# Designing a minibinder against a bacterial aldo/keto reductase

The target was a bacterial oxidoreductase of the aldo/keto reductase family.

Target sequence: MKTRKLGPLEVSEIGFGTMSFAATYGAAPGEAEAISVIRGAYDLGVTHFDTAEVYGPWTNEVLLGKALAPIRDKVTIATKFGWNIDQVTGARDWGLNSRPERIRQVAEASLKRLGVEVIDLFYQHRVDPDVPMEDVAGAVRDLIAAGKAQGCPRRSLPCPTADARARGGGATPASAKRRSKAGTPG

Starting binder sequence: MKKYKVMVFVEVENYKGEEESLNAKLESNDSKVLLKEVIKYLEDAEKEYKDVKSMEVDFKIHYQ

All structures and effects on binding described here were computed predictions, not measurements.

## The binder's third strand and terminal loop

Trial 1 combined F9I, S54A, M55Y and Y63R, and ranked lower than the starting design. Met55, on the binder's third strand, had packed against target Ile14 and made a backbone hydrogen bond with target Gly15. Tyr55 kept the packing but lost the bond, and as the binder shifted, its Leu42 left target Ile14. A rigid ring may have disturbed the strand pairing, although the other mutations could have contributed. The starting design remained the parent sequence.

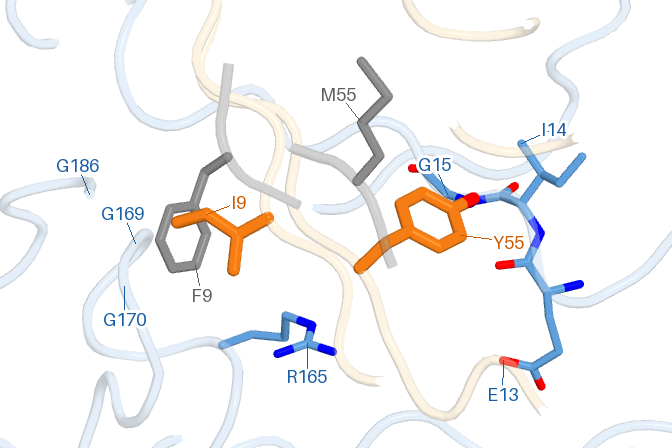
M55Y and F9I with target Glu13, Ile14, Gly15 and Arg165, showing old side chains in gray, new ones in orange and target residues in blue. Throughout, dashed lines are the polar contacts of just the one model drawn; the text follows the consensus of the predictions, so the two can differ.

Trial 2, with E19Y, L35I, D58E and Y63R, ranked far lower and was discarded. In the parent sequence, Leu35 on the binder's helix lay against target Gly40, Ala41 and Leu44, while binder Asp58 and Tyr63 made only glancing contacts. Isoleucine branches closer to the backbone than leucine and might have fitted that patch poorly, but the variant could not be placed reliably, so its contacts were unknown.

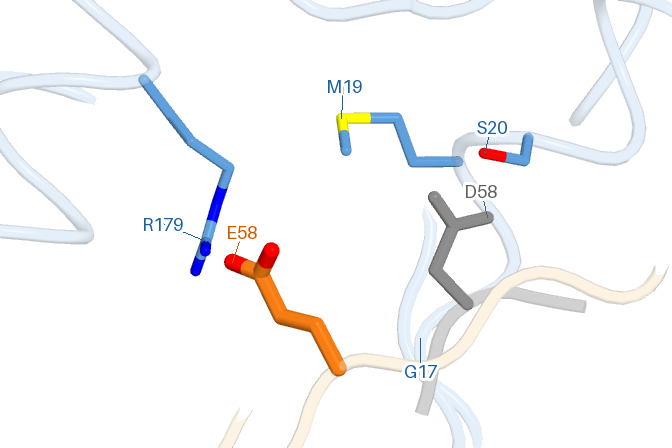
D58E overlaid on the parent's pose, near target Gly17, Met19 and Ser20.

The modelled interaction got weaker in trial 3, with I39A, D58E and Y63V. Alanine removed most of a helix side chain that had rested on target Met1 and Leu44, and valine replaced the terminal loop's ring beside target Pro29 and Gly30. Lost nonpolar surface was a plausible cause, though there was no dependable complex to check.

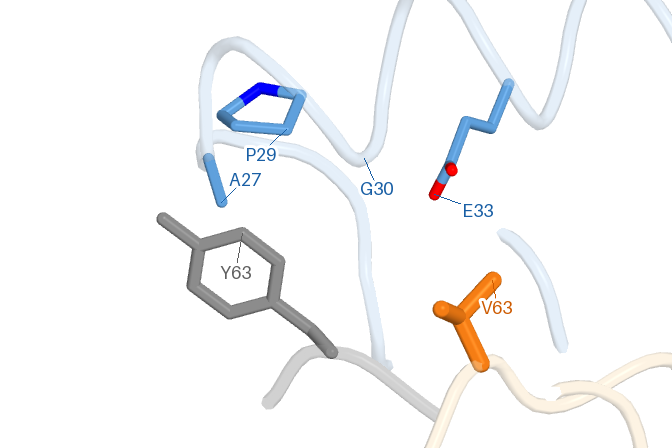
Y63V overlaid on the parent's pose, near target Ala27, Pro29, Gly30 and Glu33.

Trial 4 paired D58E with Y63K and ranked far worse. Binder Asp58 had only brushed target Gly17, Met19 and Ser20, and binder Tyr63 was just as lightly engaged. These contacts did not explain so large a drop, and the variant's position was uncertain. Every trial so far had replaced Tyr63, but never alone.

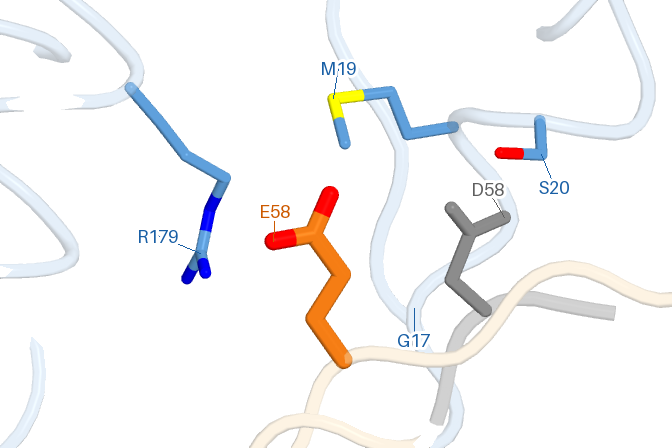
D58E on the parent's pose, with target Gly17, Met19, Ser20 and Arg179.

In trial 5, the variant carrying F9S and D58N was predicted to bind more weakly, and again no clear binding mode emerged. Phe9, on the binder's first strand, had no consistent target contact, so serine may have affected the binder's own packing. Removing the charge at position 58 was another possible cause. The parent sequence was still unchanged.

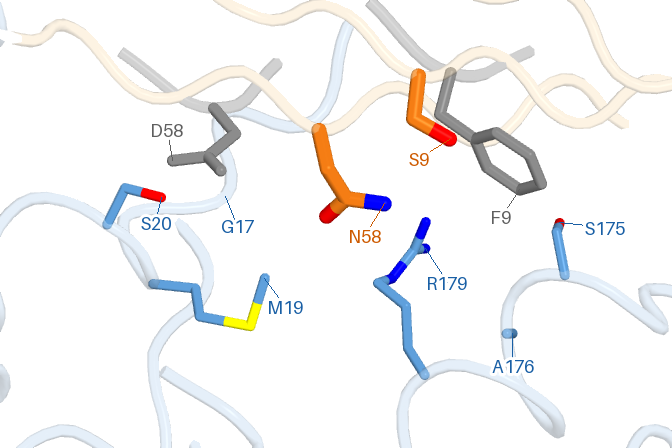
D58N and F9S on the parent's pose, with target Gly17, Ser20, Ser175 and Arg179.

## Side chains along the sheet and helix

Trial 6 introduced K36V, L42I, K53F and E56K, and the modelled interaction became far weaker. Binder Glu56 had sat near target Asp50, so reversing its charge could in principle have relieved repulsion. However, two residues with lower helix propensity also replaced binder Lys36 and Leu42, which had contacted target Leu44 and Ile14, respectively. Without a trustworthy model of the complex, the cause stayed open.

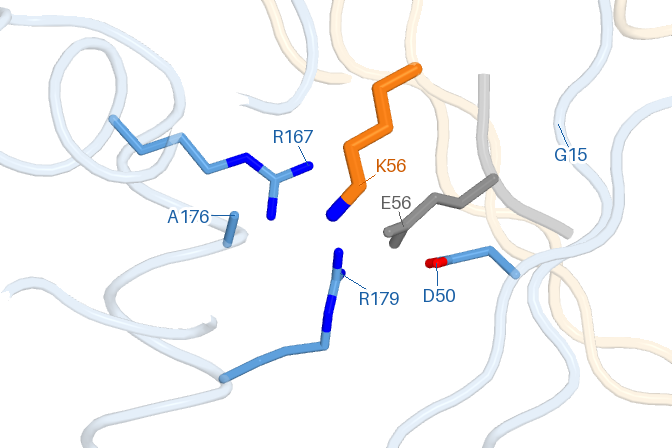
E56K overlaid on the parent's pose, near target Gly15, Asp50 and Arg167.

F9Q, E11K and I61W ranked lower in trial 7 and were also dropped. Binder Ile61 had packed against target Glu33 and Ala34. In a shifted pose, the larger Trp61 lay against target Phe21 and Val37 and made a backbone hydrogen bond to target Ser20. Binder positions 9 and 11 had no stable target contact before or after, so any cost there was probably indirect.

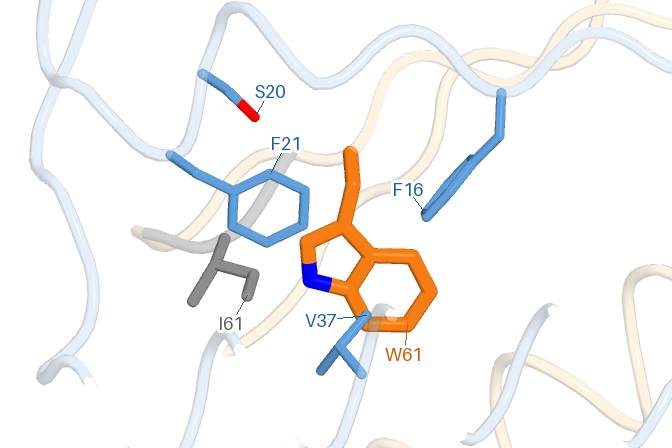
I61W with target Phe16, Ser20, Phe21 and Val37, the old binder overlaid on the new pose.

Trial 8 made the single mutation K60Y, which ranked higher. Lys60, on the binder's third strand, had no regular partner, whereas Tyr60 settled against target Ser20. The binder also shifted, taking its Glu56 away from target Asp50. That separation had occurred in trials 1 and 7 as well, so the ring's added packing was the more persuasive explanation. K60Y entered the parent sequence.

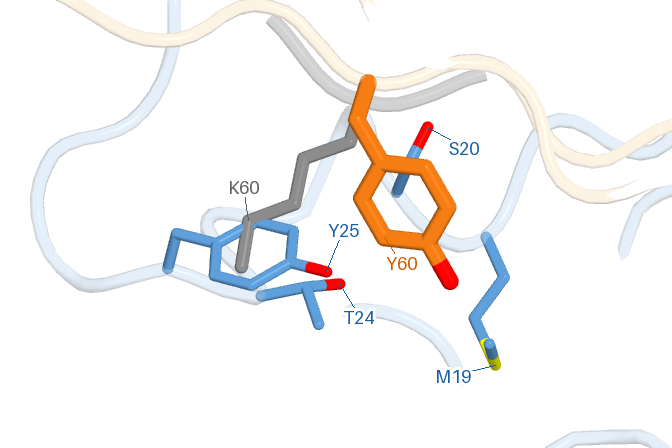
K60Y with target Met19, Ser20, Thr24 and Tyr25, the old binder overlaid on the new pose.

With F9H, L42F and K47E, trial 9 ranked worse than this new parent sequence. Binder Phe42 contacted target Glu13 and Ile14 as leucine had, and the other two mutated positions stayed out of the interface. Although binder Ile39 gained target Ile14, binder Met55 lost its backbone bond to target Gly15, and binder Leu35 and Val57 left target Gly40 and Phe16, respectively. The shift apparently cost more than it gained.

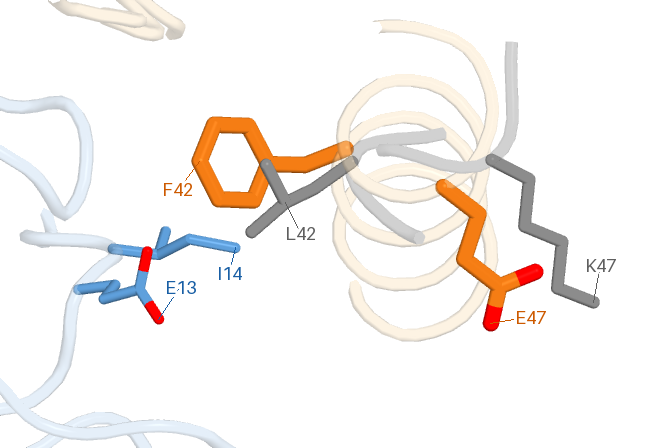
L42F and K47E with target Glu13 and Ile14, the old binder overlaid on the new pose.

Trial 10 combined F9Y and S54A, and the design was predicted to bind more tightly. Binder Tyr9, like phenylalanine, had no persistent target contact, and binder Ala54 only grazed target Glu13. The pose moved, but the contacts offered no clear reason for the gain. Both mutations were carried forward.

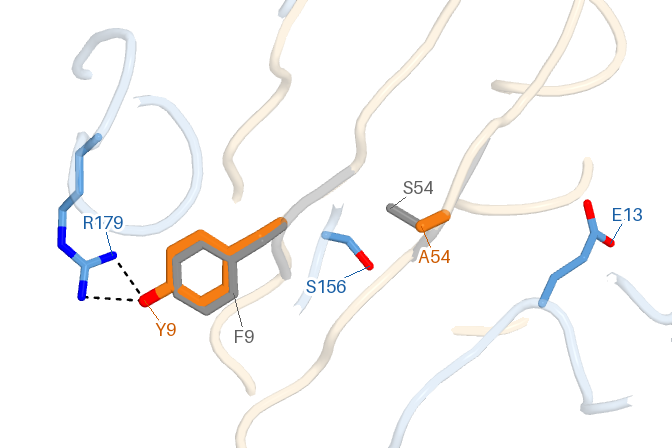
F9Y and S54A with target Glu13, Ser156 and Arg179, the old binder overlaid on the new pose.

E11L, S21L, E56G and I61M ranked lower in trial 11 and were not kept. Binder Met61 retained isoleucine's contacts with target Phe21 and Glu33 and added target Ala34, while the other mutated sites touched the target lightly at most. The contacts did not account for the decline, though a flexible glycine might have loosened the third strand.

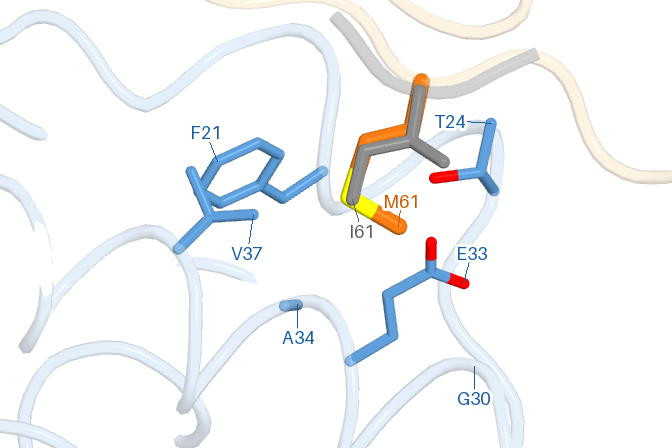
I61M with target Phe21, Glu33, Ala34 and Val37, the old binder overlaid on the new pose.

## The pairing between binder and target strands

In trial 12, M55Q alone made the modelled interaction far weaker. Binder Met55 had covered target Ile14 and formed backbone hydrogen bonds with target Glu13 and Gly15. Gln55 held none of these contacts. The binder moved, with its Val57 leaving target Phe16 and its Tyr4 and Ser31 meeting target Val37. Glutamine is similar in size to methionine but polar, which suggested that nonpolar packing here helped hold the backbones together. Met55 was retained.

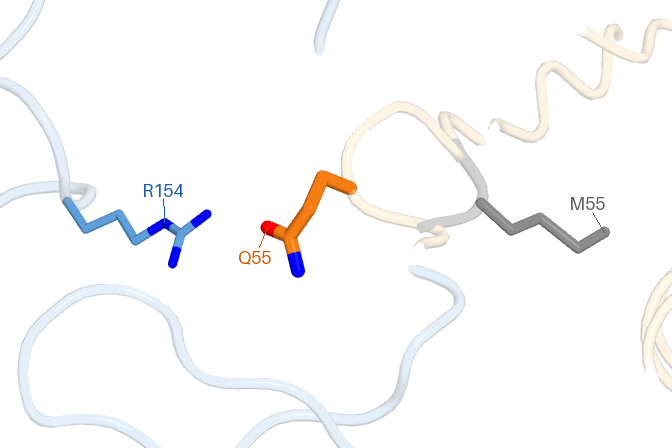
M55Q with target Arg154, the old binder overlaid on the new pose.

Trial 13 brought in S21Y, L22I and V57F, and ranked better. Binder Phe57 preserved valine's backbone bonds to target Gly15 and Gly17 and its packing against target Ile14 and Phe16, and also lay over Gly15. Because glycine has no side chain, it can leave room for a flat ring. That fit may have helped, but it was not tested alone. On the binder's second strand, Tyr21 skimmed target Arg178 and Arg179, and binder Ile22 had no consistent partner. All three mutations joined the parent sequence.

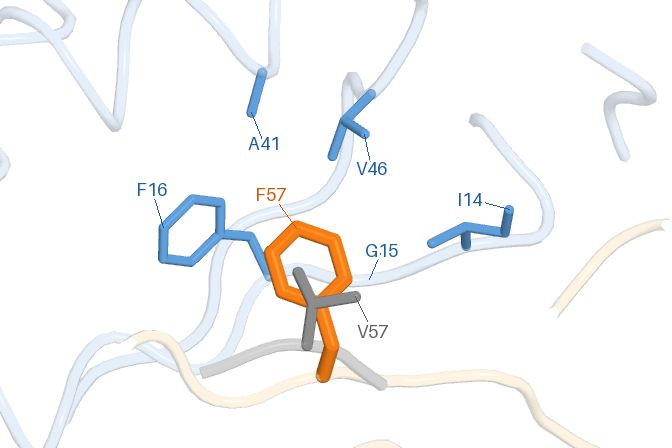
V57F among target Ile14, Gly15, Phe16, Ala41 and Val46.

## The helix and the charged edges of the interface

N23Q, K32Q, E46R and D58E strengthened the modelled interaction in trial 14, and all were kept. On the binder's helix, Glu46 had faced the similarly charged target Glu13. Arg46 turned that pairing into a salt bridge, although it also approached the positive target Lys2. Binder Glu58 packed against target Gly17 and formed a salt bridge with target Arg165, while both new glutamines made only light contacts.

Better charge matching was a likely contributor. D58E had appeared in three lower-ranking variants, each of which also replaced Tyr63, so those results had been a poor guide to its behaviour in this setting.

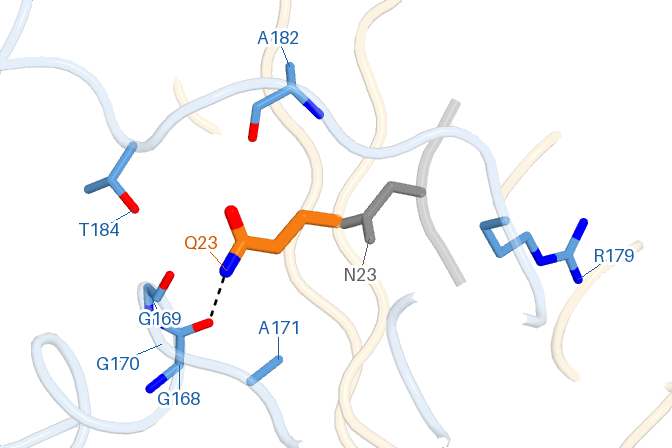
N23Q near target Ala171, Arg179, Ala182 and Thr184.

Trial 15, with S31M and I39F, ranked far lower and was set aside. Both binder helix residues gained contacts: Met31 packed against target Val37, and Phe39 added target Val46 to isoleucine's partners, target Met1, Ile14 and Leu44. Yet the binder shifted, its Leu35 and Ile22 losing target Val37 and Arg179, respectively, and the salt bridge to target Glu33 passed from binder Lys3 to Lys2. The extra bulk may have displaced a helix that already fitted closely.

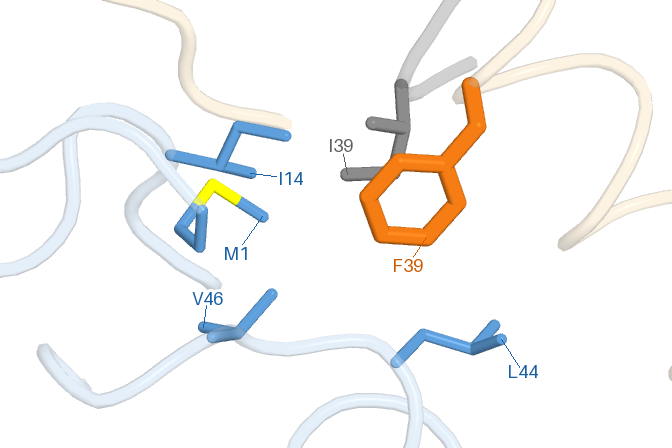
I39F among target Met1, Ile14, Leu44 and Val46.

Trial 16 combined K2F, S31D, L42Y and A45L, and ranked higher. Where binder Leu42 had contacted only target Ile14, Tyr42 also reached target Met1 and Glu13, hydrogen bonding to the latter. Its hydroxyl may have supplied what phenylalanine lacked in trial 9, though the surrounding sequences differed. Binder Phe2 gained packing against target Gly183, and binder Asp31 met target Val37 despite lying near the negative target Glu33. Binder Leu45 stayed out of the interface, and binder Ile39 lost target Met1 and Ile14. This variant became the parent sequence.

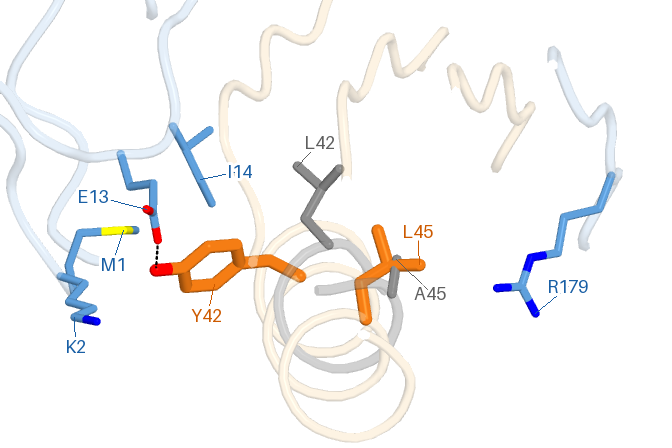
L42Y and A45L with target Met1, Lys2, Glu13, Ile14 and Arg179.

In trial 17, M7I, K25E and E56D left the ranking about the same. Binder Glu25 gained a salt bridge with target Arg179. The shorter binder Asp56 escaped the like charge of target Asp50, but gave up packing against target Gly15 and Gly17 and a hydrogen bond to the latter's backbone. Binder position 7 remained unengaged. Gains and losses may have cancelled, and the parent sequence was retained.

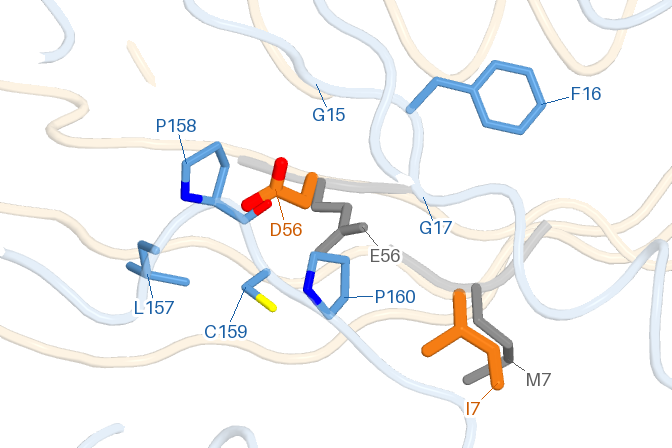
E56D and M7I with target Gly15, Phe16, Gly17 and Pro158.

## The interface as a whole

The best design came from trial 16. It ranked far higher than the start, and its interface was predicted with confidence. It carried K2F, F9Y, S21Y, L22I, N23Q, S31D, K32Q, L42Y, A45L, E46R, S54A, V57F, D58E and K60Y.

Final binder sequence: MFKYKVMVYVEVENYKGEEEYIQAKLESNDDQVLLKEVIKYYEDLRKEYKDVKAMEFEFYIHYQ

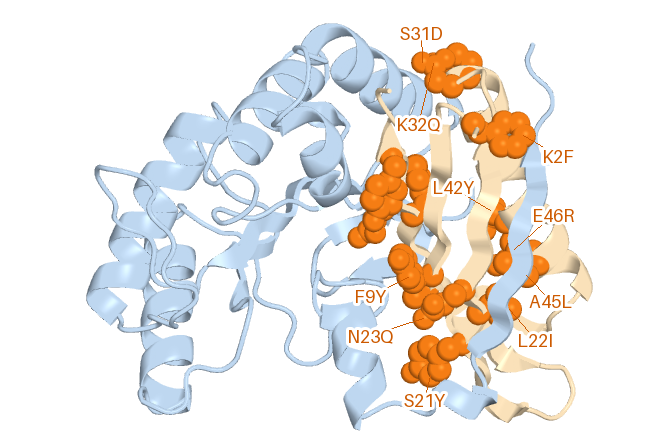
The final complex, with the target in pale blue, the binder in pale orange and side chains that differ from the start as orange spheres.

The predictions favored a binder strand paired with the target backbone at Gly15 and Gly17, with nonpolar Met55, Phe57 and Phe59 covering target Ile14, Phe16 and Val37. Single mutations gave the clearest evidence, supporting methionine over glutamine at binder position 55 and tyrosine over lysine at 60, beside target Ser20.

On the binder's helix, the favored designs kept medium-sized aliphatic residues at 35 and 39 against the target helix spanning Val37 to Leu44. They offered target Glu13 a hydrogen-bonding ring at binder position 42 and a positive charge at 46. Target Arg165 was met by an acid at binder position 58 and, in the final model, by binder Tyr9. These preferences came from grouped mutations and were less certain.

The predictions disfavored changes that broke the strand pairing or added bulk at binder positions 31 and 39 together. Every variant that replaced binder Tyr63 also ranked lower, though none isolated it, and in the final model it contacted target Ala27 and Glu33. Larger side chains tended to be favored only when the backbone pairing and the helix's fit survived them.